User: How does a binder grip a surface where exposed hydrophobic side chains lie among many glutamates? The target is an unannotated protein from Actinomycetes, possibly just one domain of it, and the starting design is a 94-residue minibinder.

Target: MTWPRVDGMRSLELGSPGEMRARLNGLVIEGRKRATAGLVEEYEQEGEAFEHVGERLVLLHDDGTPAGTVEVTSVELTTFGEVPWEFAQSEGEGHRDLEHWREGHRRFWASEGREVHDDTSLLMIGIRYVG

Starting binder: MSEEEKIIKRLEELYEKRKKAGPDVRKPPSSKEARKRLKEALRELFSKEEREKAKEAIRKKLEELRQASAEKEPSPEESELFLALNYYAILLNE

Predicted starting complex, target first:
């Protein structure tokens, strides 16, 4: 077990630390970012269960302090190659099209040392800022 | 045996049946058709009314396994079951 709990809630650390995390946190708080994706291999490696609908998660700043709380609105299993454009749009990150989303996410996960292929399993998680 | 224990036993039996049939049960189903088939199998085990109870039983079992893993490294079999129960819970969603 390695993901922090705050007030009994599992944490949510978006993107890379620094400007990216601050921007993504801001998008969640503004209601523009309504989804996020996680690699199933990361849940397995960390010994973490998938999120569930209705679960509350604490959004974290870089220093581990709370930026706010989200509620999980949906959870769906898919593969990287099957992510629909609608999901990419719901992430609210401003991608031009699905290929732009794929290229950006492939680069992001590679920067964390994770190779992603079309058949790589991922979890699509709907979220809503609740305070 | 409690209702929750009966639910988990049925899911473990599905896991073992799938393991014998040859698919690599250590990974989530990687194709849309494989996910659809597993979802259908789960829906044969649990009626629409039973699905919420099944998901709750899985959550409790997963938390149990997570807490146990903090005290002792899980066996490969325990890790495989943990992952399988995770994706079974997702595929029971409506």
């Amino acid at each position: 077990m390695t993901w922090p709990r705050v007030d009994g809630m599992r944490s949510l650390e978006l993107g890379s630390p620094g400007e990216m995390r601050a921007r993504l946190n801001g998008l969640v708080i503004e209601g523009r970012k309504r989804a996020t994706a996680g690699l199933v291999e990361e849940y397995e490696q960390e010994g973490e269960a998938f999120e569930h609908v209705g679960e509350r998660l604490v959004l974290l700043h870089d220093d581990g302090t709370p930026a706010g709380t989200v509620e999980v609105t949906s959870v769906e299993l898919t593969t990287f190659g099957e992510v629909p454009w609608e999901f990419a749009q719901s992430e609210g990150e401003g991608h031009r099209d699905l290929e732009h989303w794929r290229e950006g996410h492939r680069r992001f996960w590679a920067s964390e040392g994770r190779e992603v292929h079309d058949d790589t399993s991922l979890l699509m998680i709907g979220i809503r800022y609740v305070g | 045996m409690s209702e929750e224990e009966k639910i988990i036993k049925r899911l473990e039996e599905l896991y073992e049946k799938r393991k014998k049939a040859g698919p690599d049960v250590r990974k989530p189903p990687s194709s849309k058709e494989a996910r659809k088939r597993l979802k259908e199998a789960l829906r044969e085990l649990f009626s629409k009314e039973e699905r919420e109870k099944a998901k709750e039983a899985i959550r409790k079992k997963l938390e149990e396994l997570r807490q146990a893993s903090a005290e002792k490294e899980p066996s490969p079999e325990e890790s495989e079951l943990f992952l399988a129960l995770n994706y079974y819970a997702i595929l029971l969603n409506e």

Reply: It has to cover the nonpolar patches while leaving the acids either water or a polar partner. All structures and binding effects here are computed, and none of these binders has been made or tested. Each round changes the template, meaning the best binder so far.

User: The first round is Arg59Glu. In the binder's helix 3, Arg59 lies against the target's His52 and hydrogen-bonds to it. What happens?

Reply: The variant ranks far worse, and no reliable complex emerges. Glutamate is shorter and oppositely charged, so it may lose the histidine contact while being repelled by the acidic loop around it.

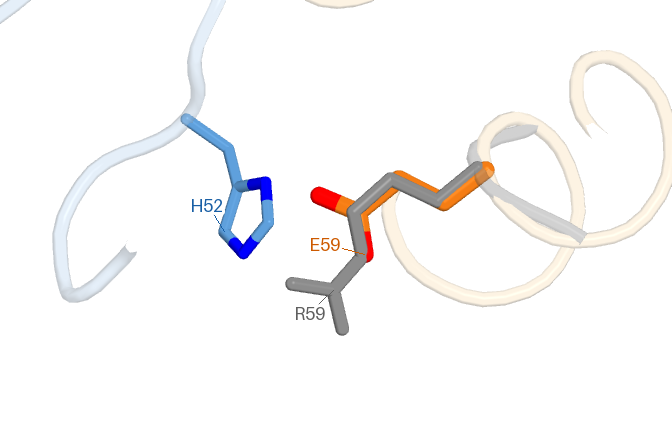
Arg59Glu overlaid on the earlier pose near target His52, with the old side chain gray, the new one orange and target residues blue. Here and below, any dashes link polar atoms that lie close in one sampled model; a bond that most other predictions lack is treated as absent in the text.

User: Next is Arg66Tyr + Tyr87Phe. Arg66, in helix 3, touches target Met1 and sits near target Arg5. Tyr87, in helix 4, rests on target Phe50.

Reply: This pair scores far below the template, with no dependable placement. The ring at 66 might fit poorly, or the hydroxyl at 87 might matter; the round cannot separate them.

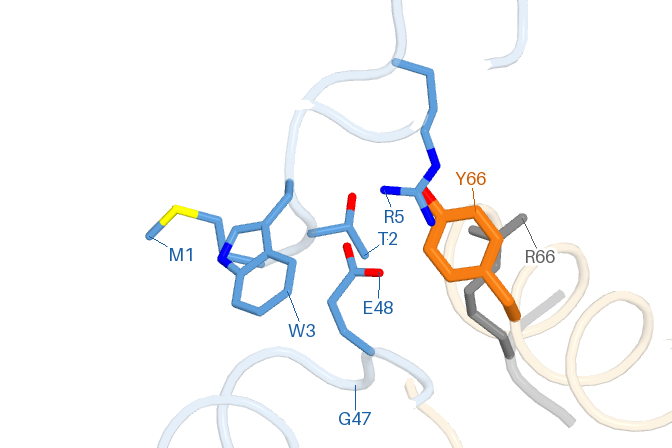
Arg66Tyr beside target Met1, Arg5, Gly47 and Glu48.

User: What about Lys6Glu + Lys32Glu + Glu94Asp? Lys32, in helix 2, grazes target Glu82. Lys6 in helix 1 and Glu94 at the tail have no lasting contact.

Reply: It is predicted to bind much worse, and its position is uncertain. So little contact explains little, though turning lysines into acids plausibly increases repulsion from an acidic target.

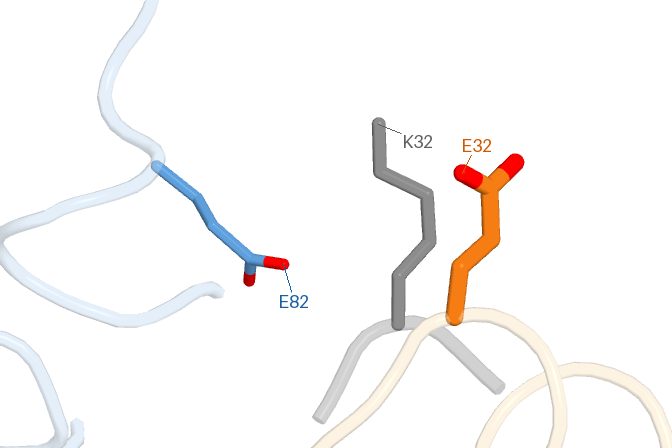
Lys32Glu overlaid on the earlier pose near target Glu82.

User: Phe82Ile + Leu83Lys alters helix 4. The binder's Phe82 covers target Gly47, Glu48 and Ala49, while Leu83 leans on target Glu44.

Reply: The ranking drops steeply, and the binder finds no convincing pose. Isoleucine lacks the ring's broad face and lysine is less hydrophobic than leucine, so either could weaken the packing.

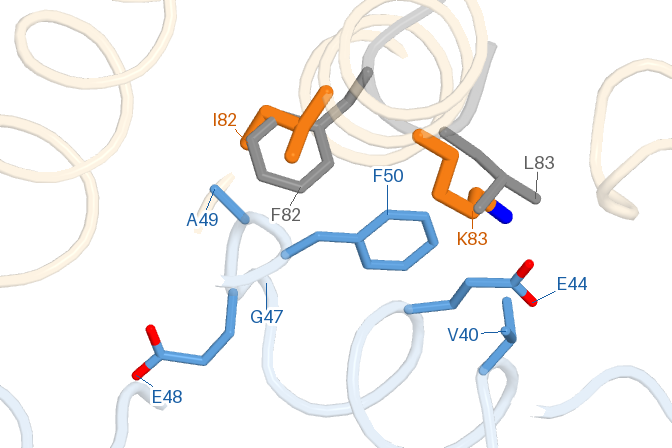
Phe82Ile + Leu83Lys by target Glu44 and the Gly47 to Phe50 loop.

User: And Arg35Trp + Arg66Val + Asn86Ile? Arg35, in helix 2, touches target Leu77 and forms a salt bridge with target Glu82. Arg66 meets target Met1. Asn86, in helix 4, contacts target Ala49 and Phe50, hydrogen-bonding to the latter's backbone.

Reply: That ranks far below the template, without a trustworthy pose. These nonpolar replacements cannot reproduce the salt bridge or the side-chain bond to backbone, though no single change can be blamed.

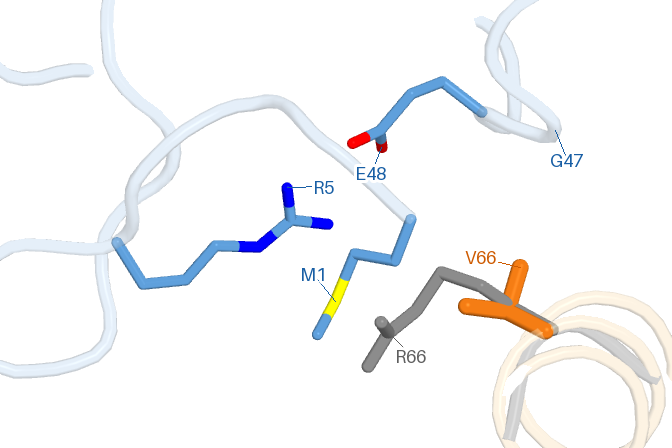
Arg66Val overlaid on the earlier pose near target Met1, Arg5, Gly47 and Glu48.

User: Arg35Asn + Arg66Trp + Asn86Lys replaces the same residues, with those same contacts. How does it fare?

Reply: It too scores far lower, with the complex unresolved. Asparagine has neither the charge nor the reach to pair with target Glu82 as arginine does, and the larger residues at 66 and 86 may add crowding.

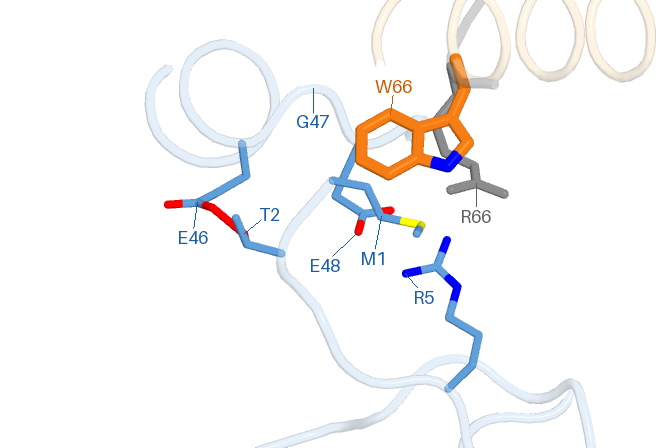
Arg66Trp overlaid on the earlier pose near target Met1, Arg5 and Glu46 to Glu48.

User: What of Arg66Gln alone, replacing the residue that lies against target Met1 and near target Arg5?

Reply: It is predicted to bind better and becomes the template. Gln66 hydrogen-bonds to the backbone of target Gly47, although binder Ile90 loses touch with target Leu123. A neutral amide probably helps by removing repulsion between the arginines while supplying a polar partner for the loop.

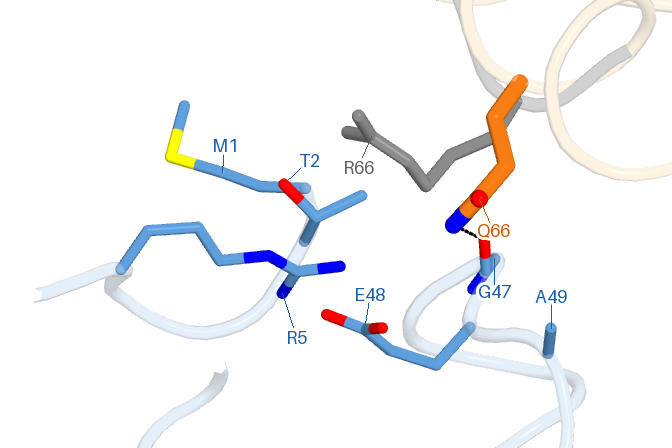
Arg66Gln among target Met1, Thr2, Arg5 and Gly47 to Ala49.

User: Now Arg35Asp + Arg59Gln + Leu62Ile. Arg35 pairs with target Glu82, Arg59 rests against target His52, and Leu62, in helix 3, touches target Ala49.

Reply: The result is far below the new template, and no pose is credible. Aspartate would face an acid where arginine made a salt bridge, a likely cost, but the other changes may contribute.

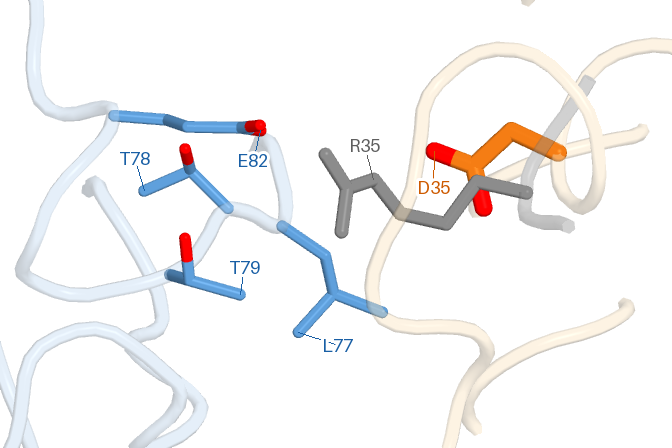
Arg35Asp near target Leu77, Thr78, Thr79 and Glu82.

User: How about Tyr87Arg? In this template, Tyr87 only brushes target Phe50 and Leu77.

Reply: It ranks much worse, leaving the binding geometry undetermined. Even a lightly touching ring may shelter those hydrophobic residues, where a charged group would be costly to bury.

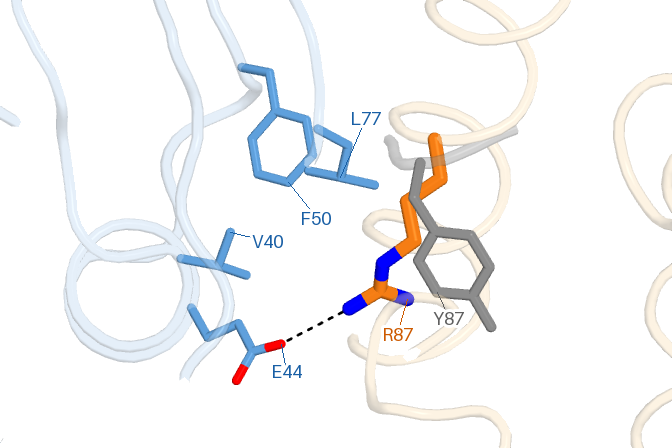
Tyr87Arg near target Val40, Glu44, Phe50 and Leu77.

User: Asn86Ser shortens the residue that contacts target Ala49 and Phe50 and bonds to the Phe50 backbone. What is the prediction?

Reply: Much worse binding is predicted, with no reliable arrangement of the chains. Serine can still hydrogen-bond, but in this template its smaller size may leave too little packing.

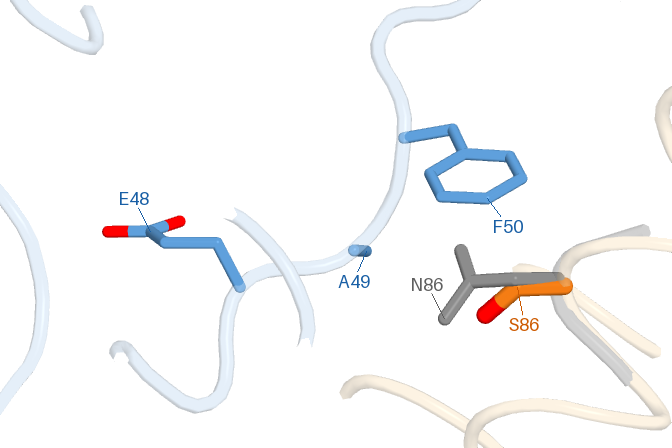
Asn86Ser overlaid on the earlier pose near target Glu48, Ala49 and Phe50.

User: And Asn86Arg, putting a long cation at that same contact with target Ala49 and Phe50?

Reply: It ranks about level, so the template stays. The binder adopts a different pose, however, with Arg86 against target Glu41 and salt-bridged to target Glu44. The tie therefore seems to reflect another way of docking, and does not show that arginine fits the original spot.

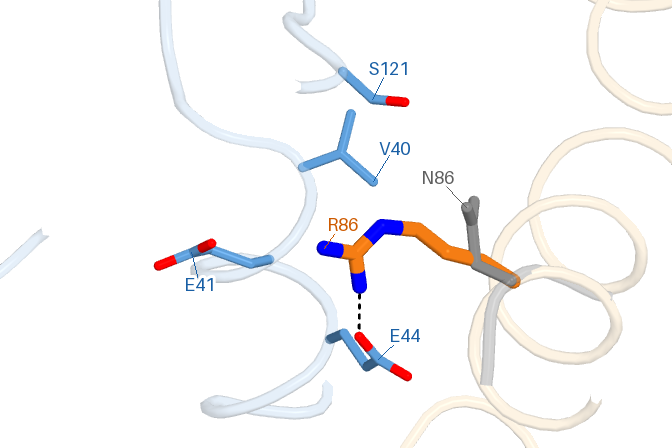
Asn86Arg near target Val40, Glu41, Glu44 and Ser121, with the old binder overlaid on the new pose.

User: Next comes Lys32Asn + Arg59Leu + Phe82Asn. Lys32 skims target Glu82, Arg59 meets target His52, and binder Phe82 covers target Gly47 to Ala49.

Reply: This scores far beneath the template and yields no dependable complex. Losing positive charge and losing the aromatic cover are both plausible causes.

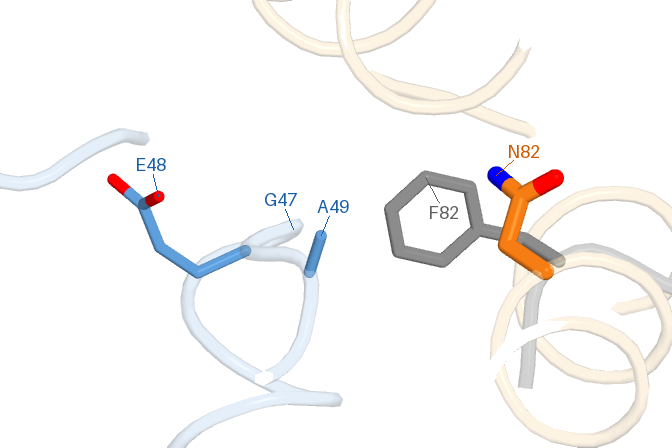
Phe82Asn beside target Gly47, Glu48 and Ala49.

User: What does Ile90Val + Glu94Gln do? Ile90, in helix 4, sits against target Phe50, Val75, Glu76 and Leu77. Glu94 makes no persistent contact.

Reply: The pair ranks better, and both changes carry forward. Val90 keeps the same partners, Gln94 remains free, and binder Asn93 loses a hydrogen bond to the target's Val75 backbone. The contacts do not explain the gain; a snugger fit or reduced negative charge might.

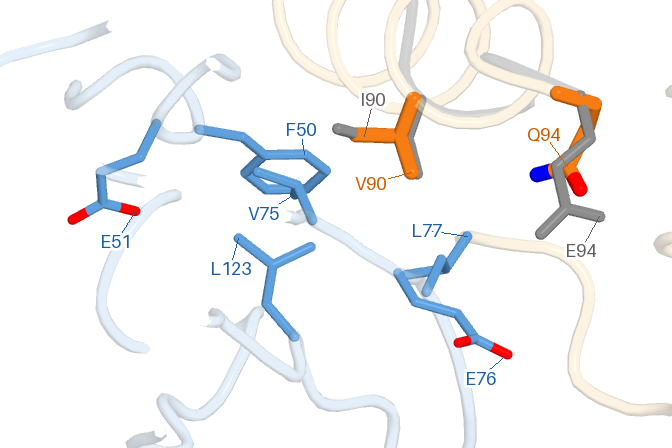
Ile90Val + Glu94Gln, with target Phe50, Glu51, Val75 to Leu77 and Leu123.

User: Consider Ser30Asp + Gln66Met + Phe82Arg. Ser30, in a loop, grazes target Thr79 and Asp119. Gln66 now hydrogen-bonds to target Glu48 as well as the Gly47 backbone, and Phe82 covers target Gly47 to Ala49.

Reply: This is predicted to bind worse. Asp30 sits near the like charge of target Asp119, Met66 trades the hydrogen bonds for contact with target Thr2, and Arg82 retains only target Gly47. Each could cost something.

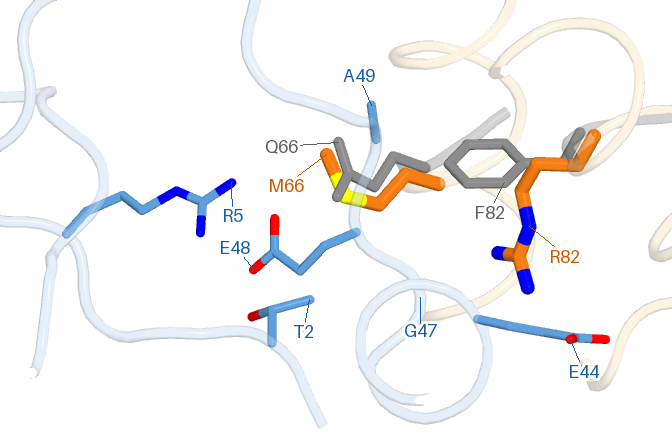
Gln66Met + Phe82Arg near target Thr2, Arg5, Glu44 and Gly47 to Ala49.

User: And Ala54Arg + Gln66Arg? Ala54, in helix 3, has no regular target partner, while Gln66 bonds to target Gly47 and Glu48.

Reply: It ranks far lower, with no settled pose. Restoring arginine near target Arg5 presumably revives the repulsion, consistent with the earlier single change, though Arg54 may also hurt.

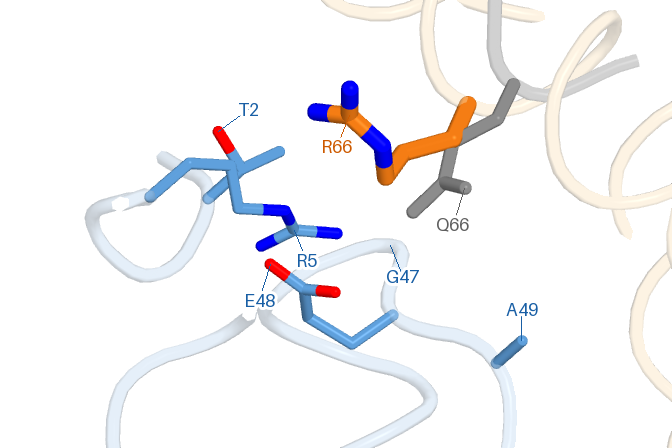
Gln66Arg near target Thr2, Arg5 and Gly47 to Ala49.

User: Leu62Phe enlarges the residue touching target Ala49. How does that score?

Reply: Far below the template. Phe62 reaches target Glu48 and Ala49, and binder Val90 picks up target Leu123, but binder Phe82 loses its hold on target Gly47 to Ala49. The new ring appears to displace the existing one.

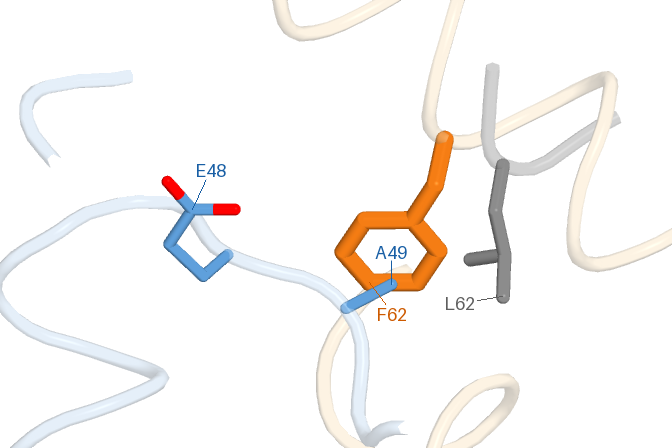
Leu62Phe beside target Glu48 and Ala49.

User: What about Phe82Leu + Asn86Asp + Asn93Tyr, all in helix 4? Phe82 covers target Gly47 to Ala49, Asn86 contacts target Ala49 and bonds to the Phe50 backbone, and Asn93 lightly touches target Val53 and Val75.

Reply: The variant ranks much worse. Asp86 preserves asparagine's contacts and Tyr93 leans on target Val53, but Leu82 makes no lasting contact, and binder Gln66 loses its bond to target Glu48. The uncovered loop and the added acid are likely suspects.

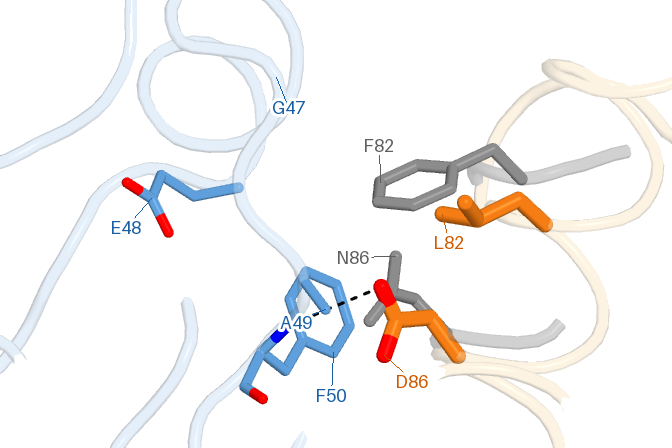
Asn86Asp + Phe82Leu along target Gly47 to Phe50.

User: Then there is Pro23Val + Leu83Phe + Asn86Ser. Pro23 is in a loop without steady target contact, Leu83 rests on target Glu44, and Asn86 holds target Ala49 and Phe50.

Reply: It scores above the template, and all three changes are kept. Val23 stays clear of the target, Phe83 spans target Glu44 and Gly47, and Ser86 keeps target Ala49 and the bond to the Phe50 backbone.

Elsewhere, binder Lys27 gains a salt bridge to target Glu44, while Tyr87 settles onto target Phe50 and Val90 reaches target Leu123. Binder Pro28, Leu62 and Gln66 let go of target Ser121, Ala49 and Glu48, respectively. Since serine alone fared badly in an earlier template, context evidently matters. The larger Phe83 may compensate for it, but no variant isolates that effect.

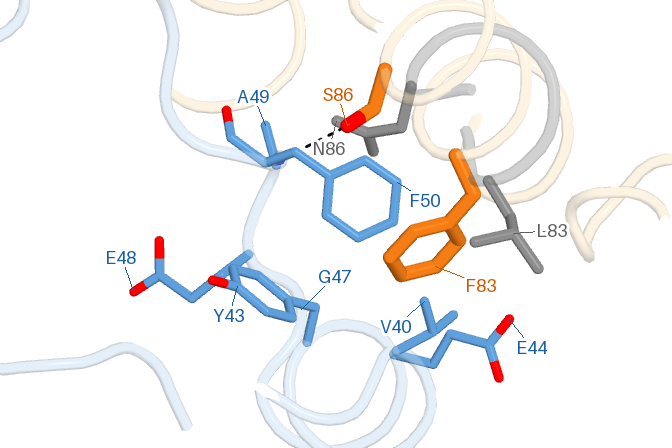
Asn86Ser + Leu83Phe near target Val40, Tyr43, Glu44 and Gly47 to Phe50.

User: Which design is best overall?

Reply: That one, carrying Pro23Val + Arg66Gln + Leu83Phe + Asn86Ser + Ile90Val + Glu94Gln. It ranks far better than the start, and its interface is predicted with confidence.

Final binder: MSEEEKIIKRLEELYEKRKKAGVDVRKPPSSKEARKRLKEALRELFSKEEREKAKEAIRKKLEELQQASAEKEPSPEESELFFALSYYAVLLNQ

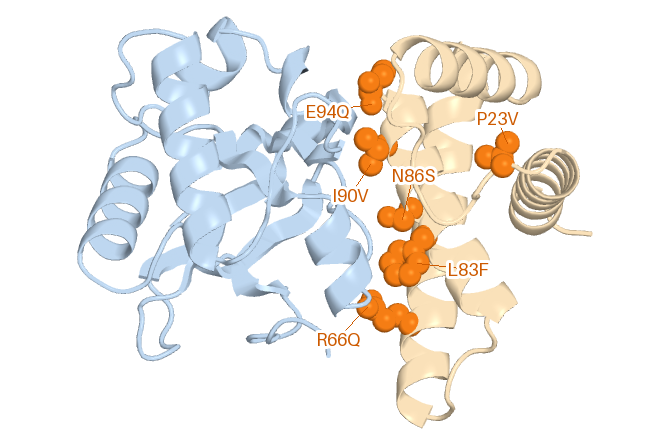
The whole final complex, with the target pale blue, the binder pale orange and side chains that differ from the start as orange spheres.

User: So what does this target want from a binder?

Reply: The predictions favor a largely hydrophobic helix 4. Binder Phe82 and Phe83 cover target Glu44 and the Gly47 to Ala49 loop. Tyr87, Val90 and Leu91 meet the patch formed by target Phe50, Val75, Leu77 and Leu123, with binder Pro28 on target Val40 and Leu77. Position 86 suits a compact, neutral hydrogen-bonding residue facing the target's Phe50 backbone, with serine favored only alongside other changes.

Around that core, they favor binder Lys27 and Arg35 opposite target Glu44 and Glu82, Arg59 against target His52, and a neutral amide at 66 for the target's Gly47 backbone.

They disfavor an acid at binder position 59, arginine at 66 or 87, and a bulky ring at 62. On evidence from combined changes only, they also argue against placing acids beside the target's own, or giving up the binder's Arg35 or Phe82.